The starting design was a 67-residue minibinder that lay with its third strand along a strand of the target, a bacterial PhzF family phenazine biosynthesis protein. All structures and binding effects described here were computed, not measured in a laboratory.

Target sequence: MLRRQAPLERGVRGAPVGRRADPPGDRDARPQRGRGEGHVVTRTHPPQVASVGLPFLIAELKSRSALERARVNMDGLDALVAEKVTPDVHLYVHSKDEFDLRARMFAPLDGVPEDPATGSANCVLAGLLSHLDEKPDGSFSWRIAQGVEMGRPSTLEARAEKRGGTVEAIRIGGASVMVSEGFIEVG

Starting binder sequence: MRVRIYDGGSHIVINIRLKIDGKEYFGQFAYNRSLVPNLEELRKVLKKALREVREELPGLKIPVDDI

The predicted pose of the binder on its target:
């Protein structure tokens, strides 16, 4: 287990309940710092570290346009590391088309400038979103587009099971197995 | 088929990777740690994860029964 004890405190299982005032950059330190015009949503949750194993800084953006404009700011990532925050950033938006979510993942300090399909990050995202849902029980599903902005579009299907307020299980895959059907249709 | 299992702290994570006809496929499953307190329960969630992959890829031989 990484040092994400703080992100997983307060009963969040699969995604920590970050203190919304805790993220030092309510709207900063993500690839959008260098743009100055990036818009981070804080109403539903602040940018926060979440993990089911590998930690990711999860942030919601206001629009697909903001997601498309997002770029890495290396000084911002270095500042995150200096503050002991993961520099692995997973940005997403809610979408009203054939996808429920659109996402981008940046981890340049791990040698991955942008990743076209990140199972671990979207697993964390699904855990966070199911945790934040007011229903204490249920099955949740999201169809997620990733890699579109880098020209390597991928489709992931996320499912989460929640019982008694606890996120019991999360899974990420394609329509059956993400790569077999989604990638064939996309690539 | 490759299966990697690790303790993520909050969840036990199972990564399943398949290579079929030169293409790679993957699935990731995270089960709440409180539901996997021991090896017997780990075996159960592993079988569940493998069954789900088998059901999504009919005709693919996955050795769920050997676990």
């Amino acid at each position: 287990m990484l040092r994400r004890q703080a992100p997983l405190e307060r009963g969040v299982r699969g995604a920590p309940v970050g203190r919304r005032a805790d993220p030092p950059g309510d709207r900063d330190a993500r690839p959008q710092r260098g743009r100055g015009e990036g818009h981070v949503v804080t109403r539903t949750h602040p940018p926060q570290v979440a993990s089911v194993g590998l930690p990711f800084l999860i942030a919601e953006l206001k629009s697909r346009s903001a997601l498309e404009r997002a770029r890495v700011n290396m000084d911002g990532l270095d500042a995150l590391v200096a503050e002991k925050v993961t520099p692995d950033v997973h940005l997403y938006v809610h979408s009203k088309d054939e996808f429920d979510l659109r996402a981008r993942m940046f981890a340049p300090l791990d040698g991955v400038p942008e990743d076209p399909a990140t199972g671990s990050a979207n697993c964390v995202l699904a855990g966070l979103l199911s945790h934040l849902d007011e229903k204490p029980d249920g099955s949740f599903s999201w169809r997620i587009a990733q890699g579109v902005e880098m020209g390597r579009p991928s489709t992931l299907e996320a499912r989460a099971e929640k019982r008694g307020g606890t996120v019991e299980a999360i899974r990420i895959g394609g329509a059956s197995v993400m790569v077999s059907e989604g990638f064939i249709e996309v690539g | 088929m490759r299966v990697r299992i690790y303790d993520g702290g909050s969840h036990i994570v199972i990564n399943i990777r398949l290579k079929i006809d030169g293409k790679e496929y993957f699935g990731q499953f995270a089960y709440n740690r409180s539901l996997v307190p021991n090896l017997e329960e780990l075996r159960k969630v592993l079988k569940k994860a493998l069954r789900e992959v088998r059901e999504e890829l009919p005709g693919l031989k996955i050795p769920v029964d050997d676990i």

Binder Gln28, Ala30 and Asn32 formed backbone hydrogen bonds with target Ile172, Ile170 and Glu168, respectively. Binder Phe26 rested against target Gly119 and Leu156, while target Arg171 met both Phe29 on the binder's strand and, through a salt bridge, Glu52 on its helix. Each subsequent design was made from, and compared with, the best one so far, termed the baseline.

According to the prediction, E56Q made the binder no better or worse at holding the target. Binder Glu56, on the helix, had only grazed target Arg159, and glutamine found no lasting partner. The pose shifted, and binder Gln28 and Ala30 lost their packing against target Ser120 and Val52, at no evident cost. The change was not kept.

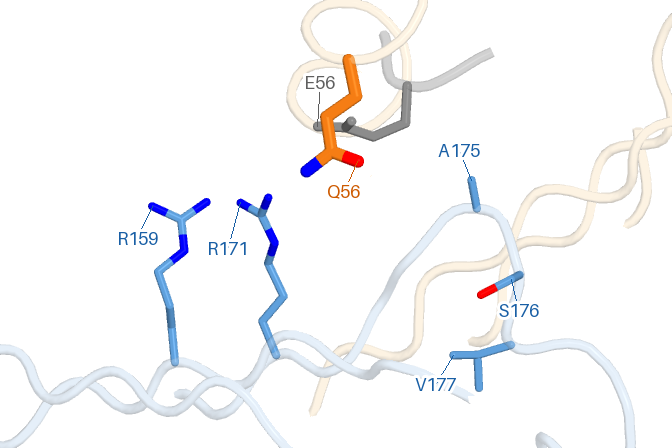
E56Q near target Arg159 and Arg171, with the old side chain in gray, the new one in orange and target residues in blue. Each close-up shows one of several predicted models, with close polar atoms joined by dashes; the text goes by what most predictions agree on, which may be fewer bonds.

When Y25M/F29G/A30G was introduced into the baseline, predicted binding declined. All three positions lay on the third strand, where binder Tyr25 had no stable contact, Phe29 leaned on target Arg171, and Ala30 fitted against target Val52 and Ile170. The variant could not be placed reliably and was discarded. Adjacent glycines would remove packing and loosen the strand, a plausible cause, although no single change was isolated.

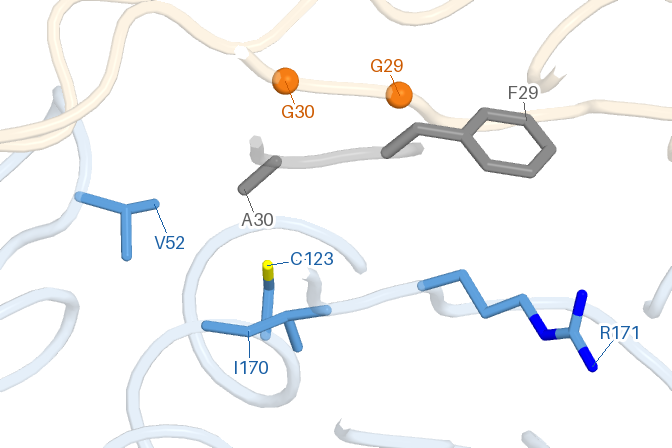
F29G and A30G laid onto the earlier pose, with target Val52, Cys123, Ile170 and Arg171.

Under N32S, computed affinity held steady. Despite a shift in pose, serine preserved both the backbone hydrogen bond and the packing that binder Asn32 had made with target Glu168. This suggested that neither interaction required asparagine in particular, and the baseline stayed as it was.

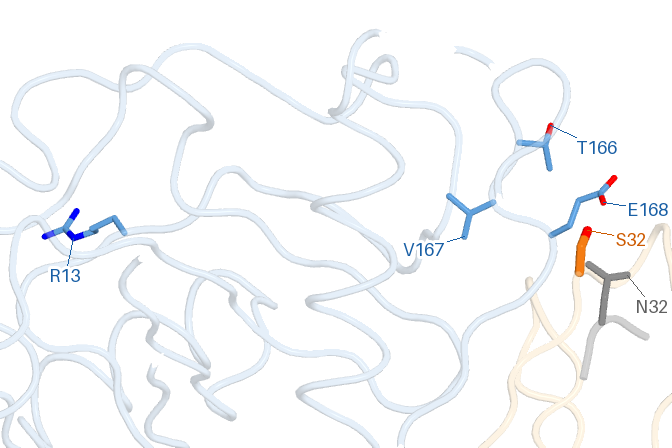
N32S with target Arg13, Thr166, Val167 and Glu168.

H11F was predicted to make the binder better at holding the target. On the second strand, binder His11 had touched target Val52 and hydrogen-bonded to the backbone of target Val167. Phenylalanine instead packed against target Val52, Val167 and Ile170. Covering this nonpolar patch apparently outweighed the loss of both the histidine's hydrogen bond and one from binder Ser10 to the backbone of target Ser51. This design became the baseline.

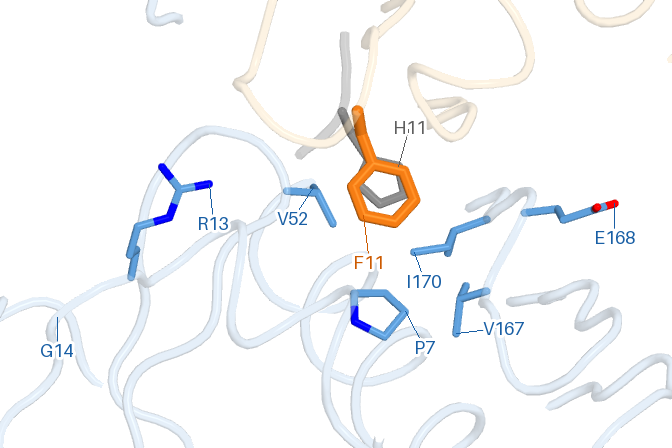
H11F among target residues including Val52, Val167 and Ile170.

With Y25M introduced, modelled binding remained about the same. In the new baseline, binder Tyr25 on the third strand lay against target Ala175. Methionine gave up that contact, while in the shifted pose binder Phe11 reached target Met1. Either the tyrosine contributed little or the two effects offset each other. Tyrosine was retained.

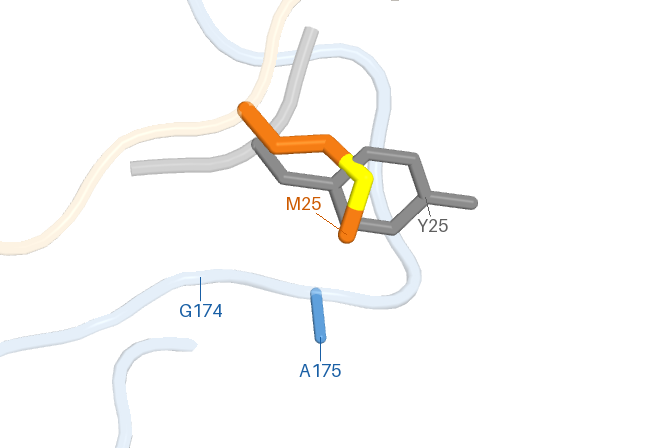
Y25M beside target Gly174 and Ala175.

Under R4W/L35G/E52N, predicted affinity fell sharply. Binder Arg4, on the first strand, had formed a salt bridge with target Glu185, the binder's loop residue Leu35 had packed against target Glu168, and binder Glu52 had paired with target Arg159 and Arg171. No dependable pose emerged for the variant, which was dropped. Removing complementary charges together with a packing side chain probably explained the decline, but their shares could not be separated.

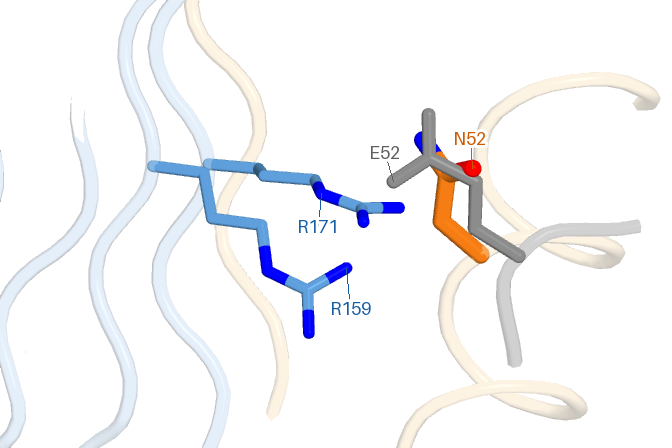
E52N with target Arg159 and Arg171.

According to the prediction, Q28M strengthened the binder's hold on the target. Binder Gln28, midway along the third strand, had packed against target Ser120 and hydrogen-bonded to its backbone. Methionine lost that bond but, in a shifted pose, contacted both Ser120 and Cys123 of the target and preserved the backbone pairing with Ile172. A flexible nonpolar side chain seemed to suit this helical surface better than an amide. The change was carried forward.

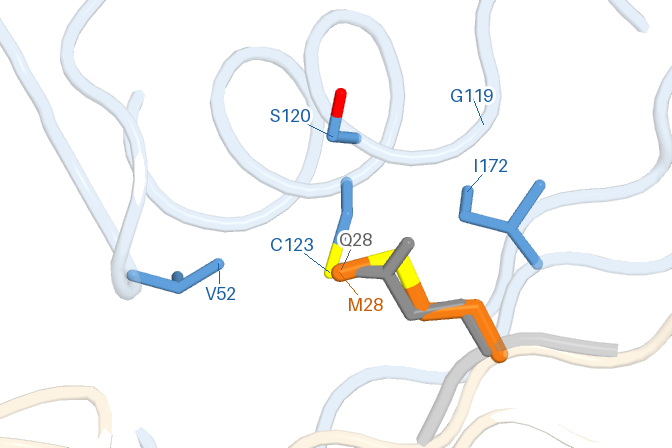
Q28M with target Val52, Gly119, Ser120, Cys123 and Ile172.

When D66E was introduced, computed binding held steady. Neither aspartate nor glutamate at this loop position near the binder's C terminus had a persistent target contact, and the charge was conserved. The change was not adopted.

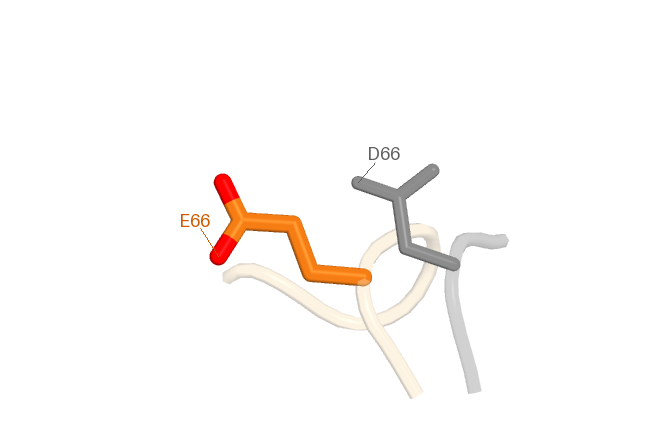
D66E, with no target residue near enough to be drawn.

Under G27A/F29V/A30E, expected affinity went down steeply. Along the third strand, binder Gly27 had brushed target Ile172 and Gly173, Phe29 had packed against target Arg171, and Ala30 had paired with the backbone of target Ile170. The variant had no reliable placement and was set aside. Glutamate may have brought a charge into nonpolar surroundings, and valine offered the arginine less surface, but neither explanation was tested alone.

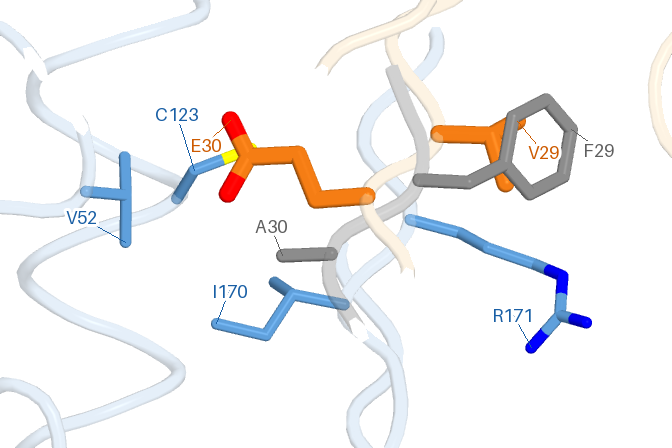
F29V and A30E with target Val52, Cys123, Ile170 and Arg171.

G27S made the binder better at holding the target in the prediction. Where binder Gly27 had made only glancing contact, serine hydrogen-bonded to target Arg171. The pose shifted, and binder Glu24 lost a backbone hydrogen bond with target Ser176. The new polar contact, perhaps aided by serine's greater preference for strands, appeared to more than compensate. This design became the baseline.

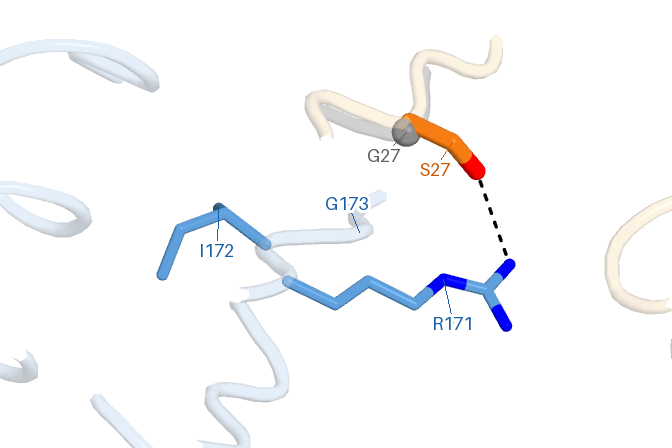
G27S, with the old binder laid onto the new pose beside target Arg171, Ile172 and Gly173.

When N15D/K19E/L57Y was introduced, predicted binding improved. Binder positions 15 and 19 on the second strand and 57 in a loop had lacked stable target contacts, and afterward only Glu19 lightly touched target Met178. In the shifted pose, binder Glu24 regained its backbone bond with target Ser176, and binder Ala30 again packed against target Val52. The benefit may therefore have been indirect, and it could not be assigned to one change. All three were kept.

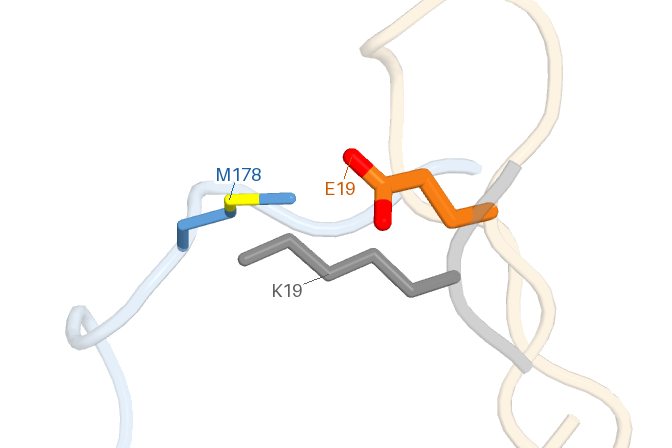
K19E beside target Met178.

Under F26D, modelled affinity went down. Binder Phe26, on the third strand, had packed against target Gly119, Leu156, Gly174 and Ala175. Aspartate retained the backbone hydrogen bond with target Gly174 but none of the packing, suggesting that strand pairing could not make up for a short, charged side chain on this nonpolar surface. Phenylalanine stayed.

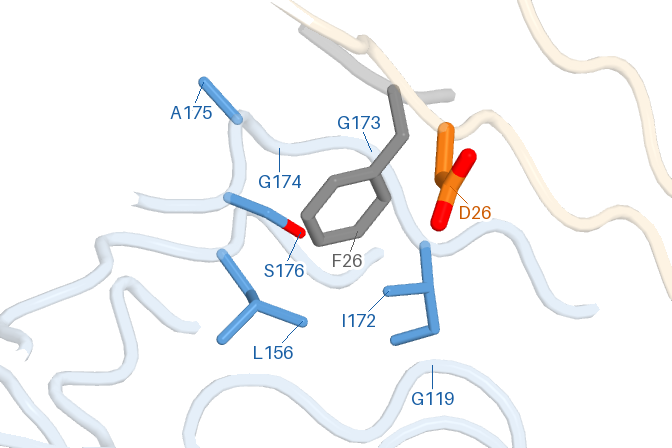
F26D among target residues including Gly119, Leu156, Gly174 and Ala175.

According to the prediction, F26L/N32D/E52K made the binder far worse at holding the target. Binder Leu26 still packed against target Gly119, Leu156 and nearby residues. Binder Asp32 kept its contacts with target Glu168 but lost the hydrogen bond to the Val167 backbone. Binder Lys52 lost the salt bridge with target Arg171, and the shifted pose separated binder Phe11 from target Val167 and binder Ala30 from target Val52. Charge reversal near the arginine was a likely contributor, as was a new acid beside target Glu168, though neither was isolated. The baseline was retained.

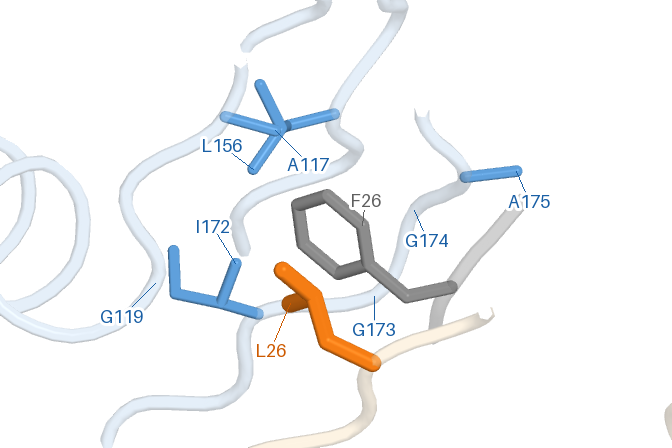
F26L among target residues including Ala117, Gly119, Leu156 and Ile172.

When A30R/N32Y/E52V was introduced, computed binding declined greatly. Binder Ala30 had fitted against target Val52 and Ile170, Asn32 had bonded to target Val167 and Glu168, and Glu52 had paired with target Arg171. No trustworthy pose was obtained, so crowding by the bulky arginine and tyrosine, together with removal of the salt bridge, remained an inferred explanation. None of the changes was kept.

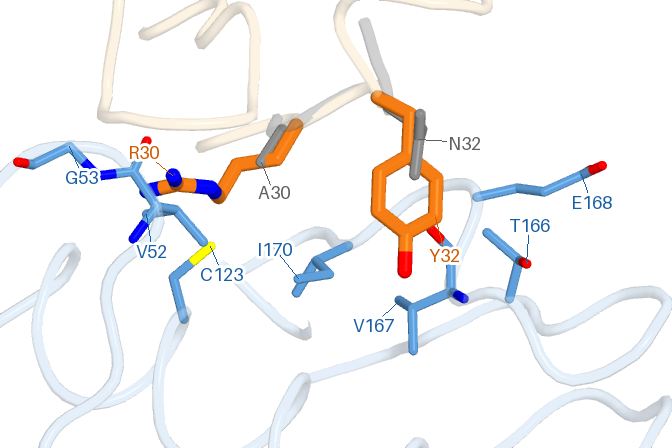
A30R and N32Y laid onto the earlier pose, with target residues including Val52, Val167, Glu168 and Ile170.

Under F11M, predicted affinity was essentially unchanged. Like binder Phe11, methionine packed against target Val167 and Ile170, but it exchanged target Val52 for Met1, and binder Ala30 also lost contact with that valine. The site thus seemed to accept a large nonpolar side chain without requiring a ring. Phenylalanine was retained.

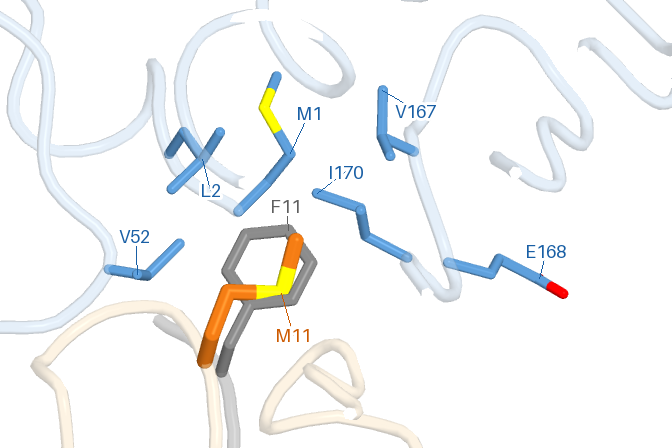
F11M among target residues including Met1, Val52, Val167 and Ile170.

The best design overall carried H11F/N15D/K19E/G27S/Q28M/L57Y. It was predicted to bind far better than the starting design, and its interface was modelled with confidence.

Final binder sequence: MRVRIYDGGSFIVIDIRLEIDGKEYFSMFAYNRSLVPNLEELRKVLKKALREVREEYPGLKIPVDDI

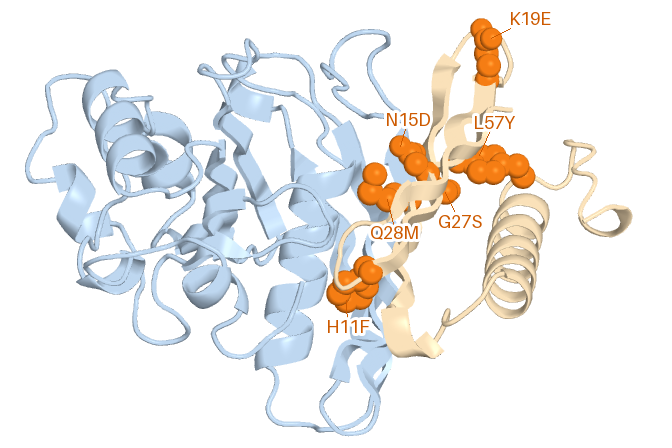
The final complex, with the target in pale blue, the binder in pale orange and side chains differing from the start as orange spheres.

Taken together, the predictions favored a binder strand whose positions 24, 26, 28, 30 and 32 paired with the target backbone from Ser176 to Glu168, reinforced by nonpolar side chains. These were phenylalanine or methionine at 11 against target Val167 and Ile170, phenylalanine at 26 against target Leu156, methionine at 28 against target Ser120 and Cys123, and a small alanine at 30 against target Val52. Around target Arg171, the favored arrangement was binder Ser27, Phe29 and an acidic Glu52. Binder Glu56 also formed a salt bridge there in the final design, although glutamine had been tolerated earlier.

The predictions disfavored aspartate at binder position 26. On the less direct evidence of combined changes, they also argued against glycines at 29 and 30, large charged residues at 30, and removing or reversing the negative charge at 52.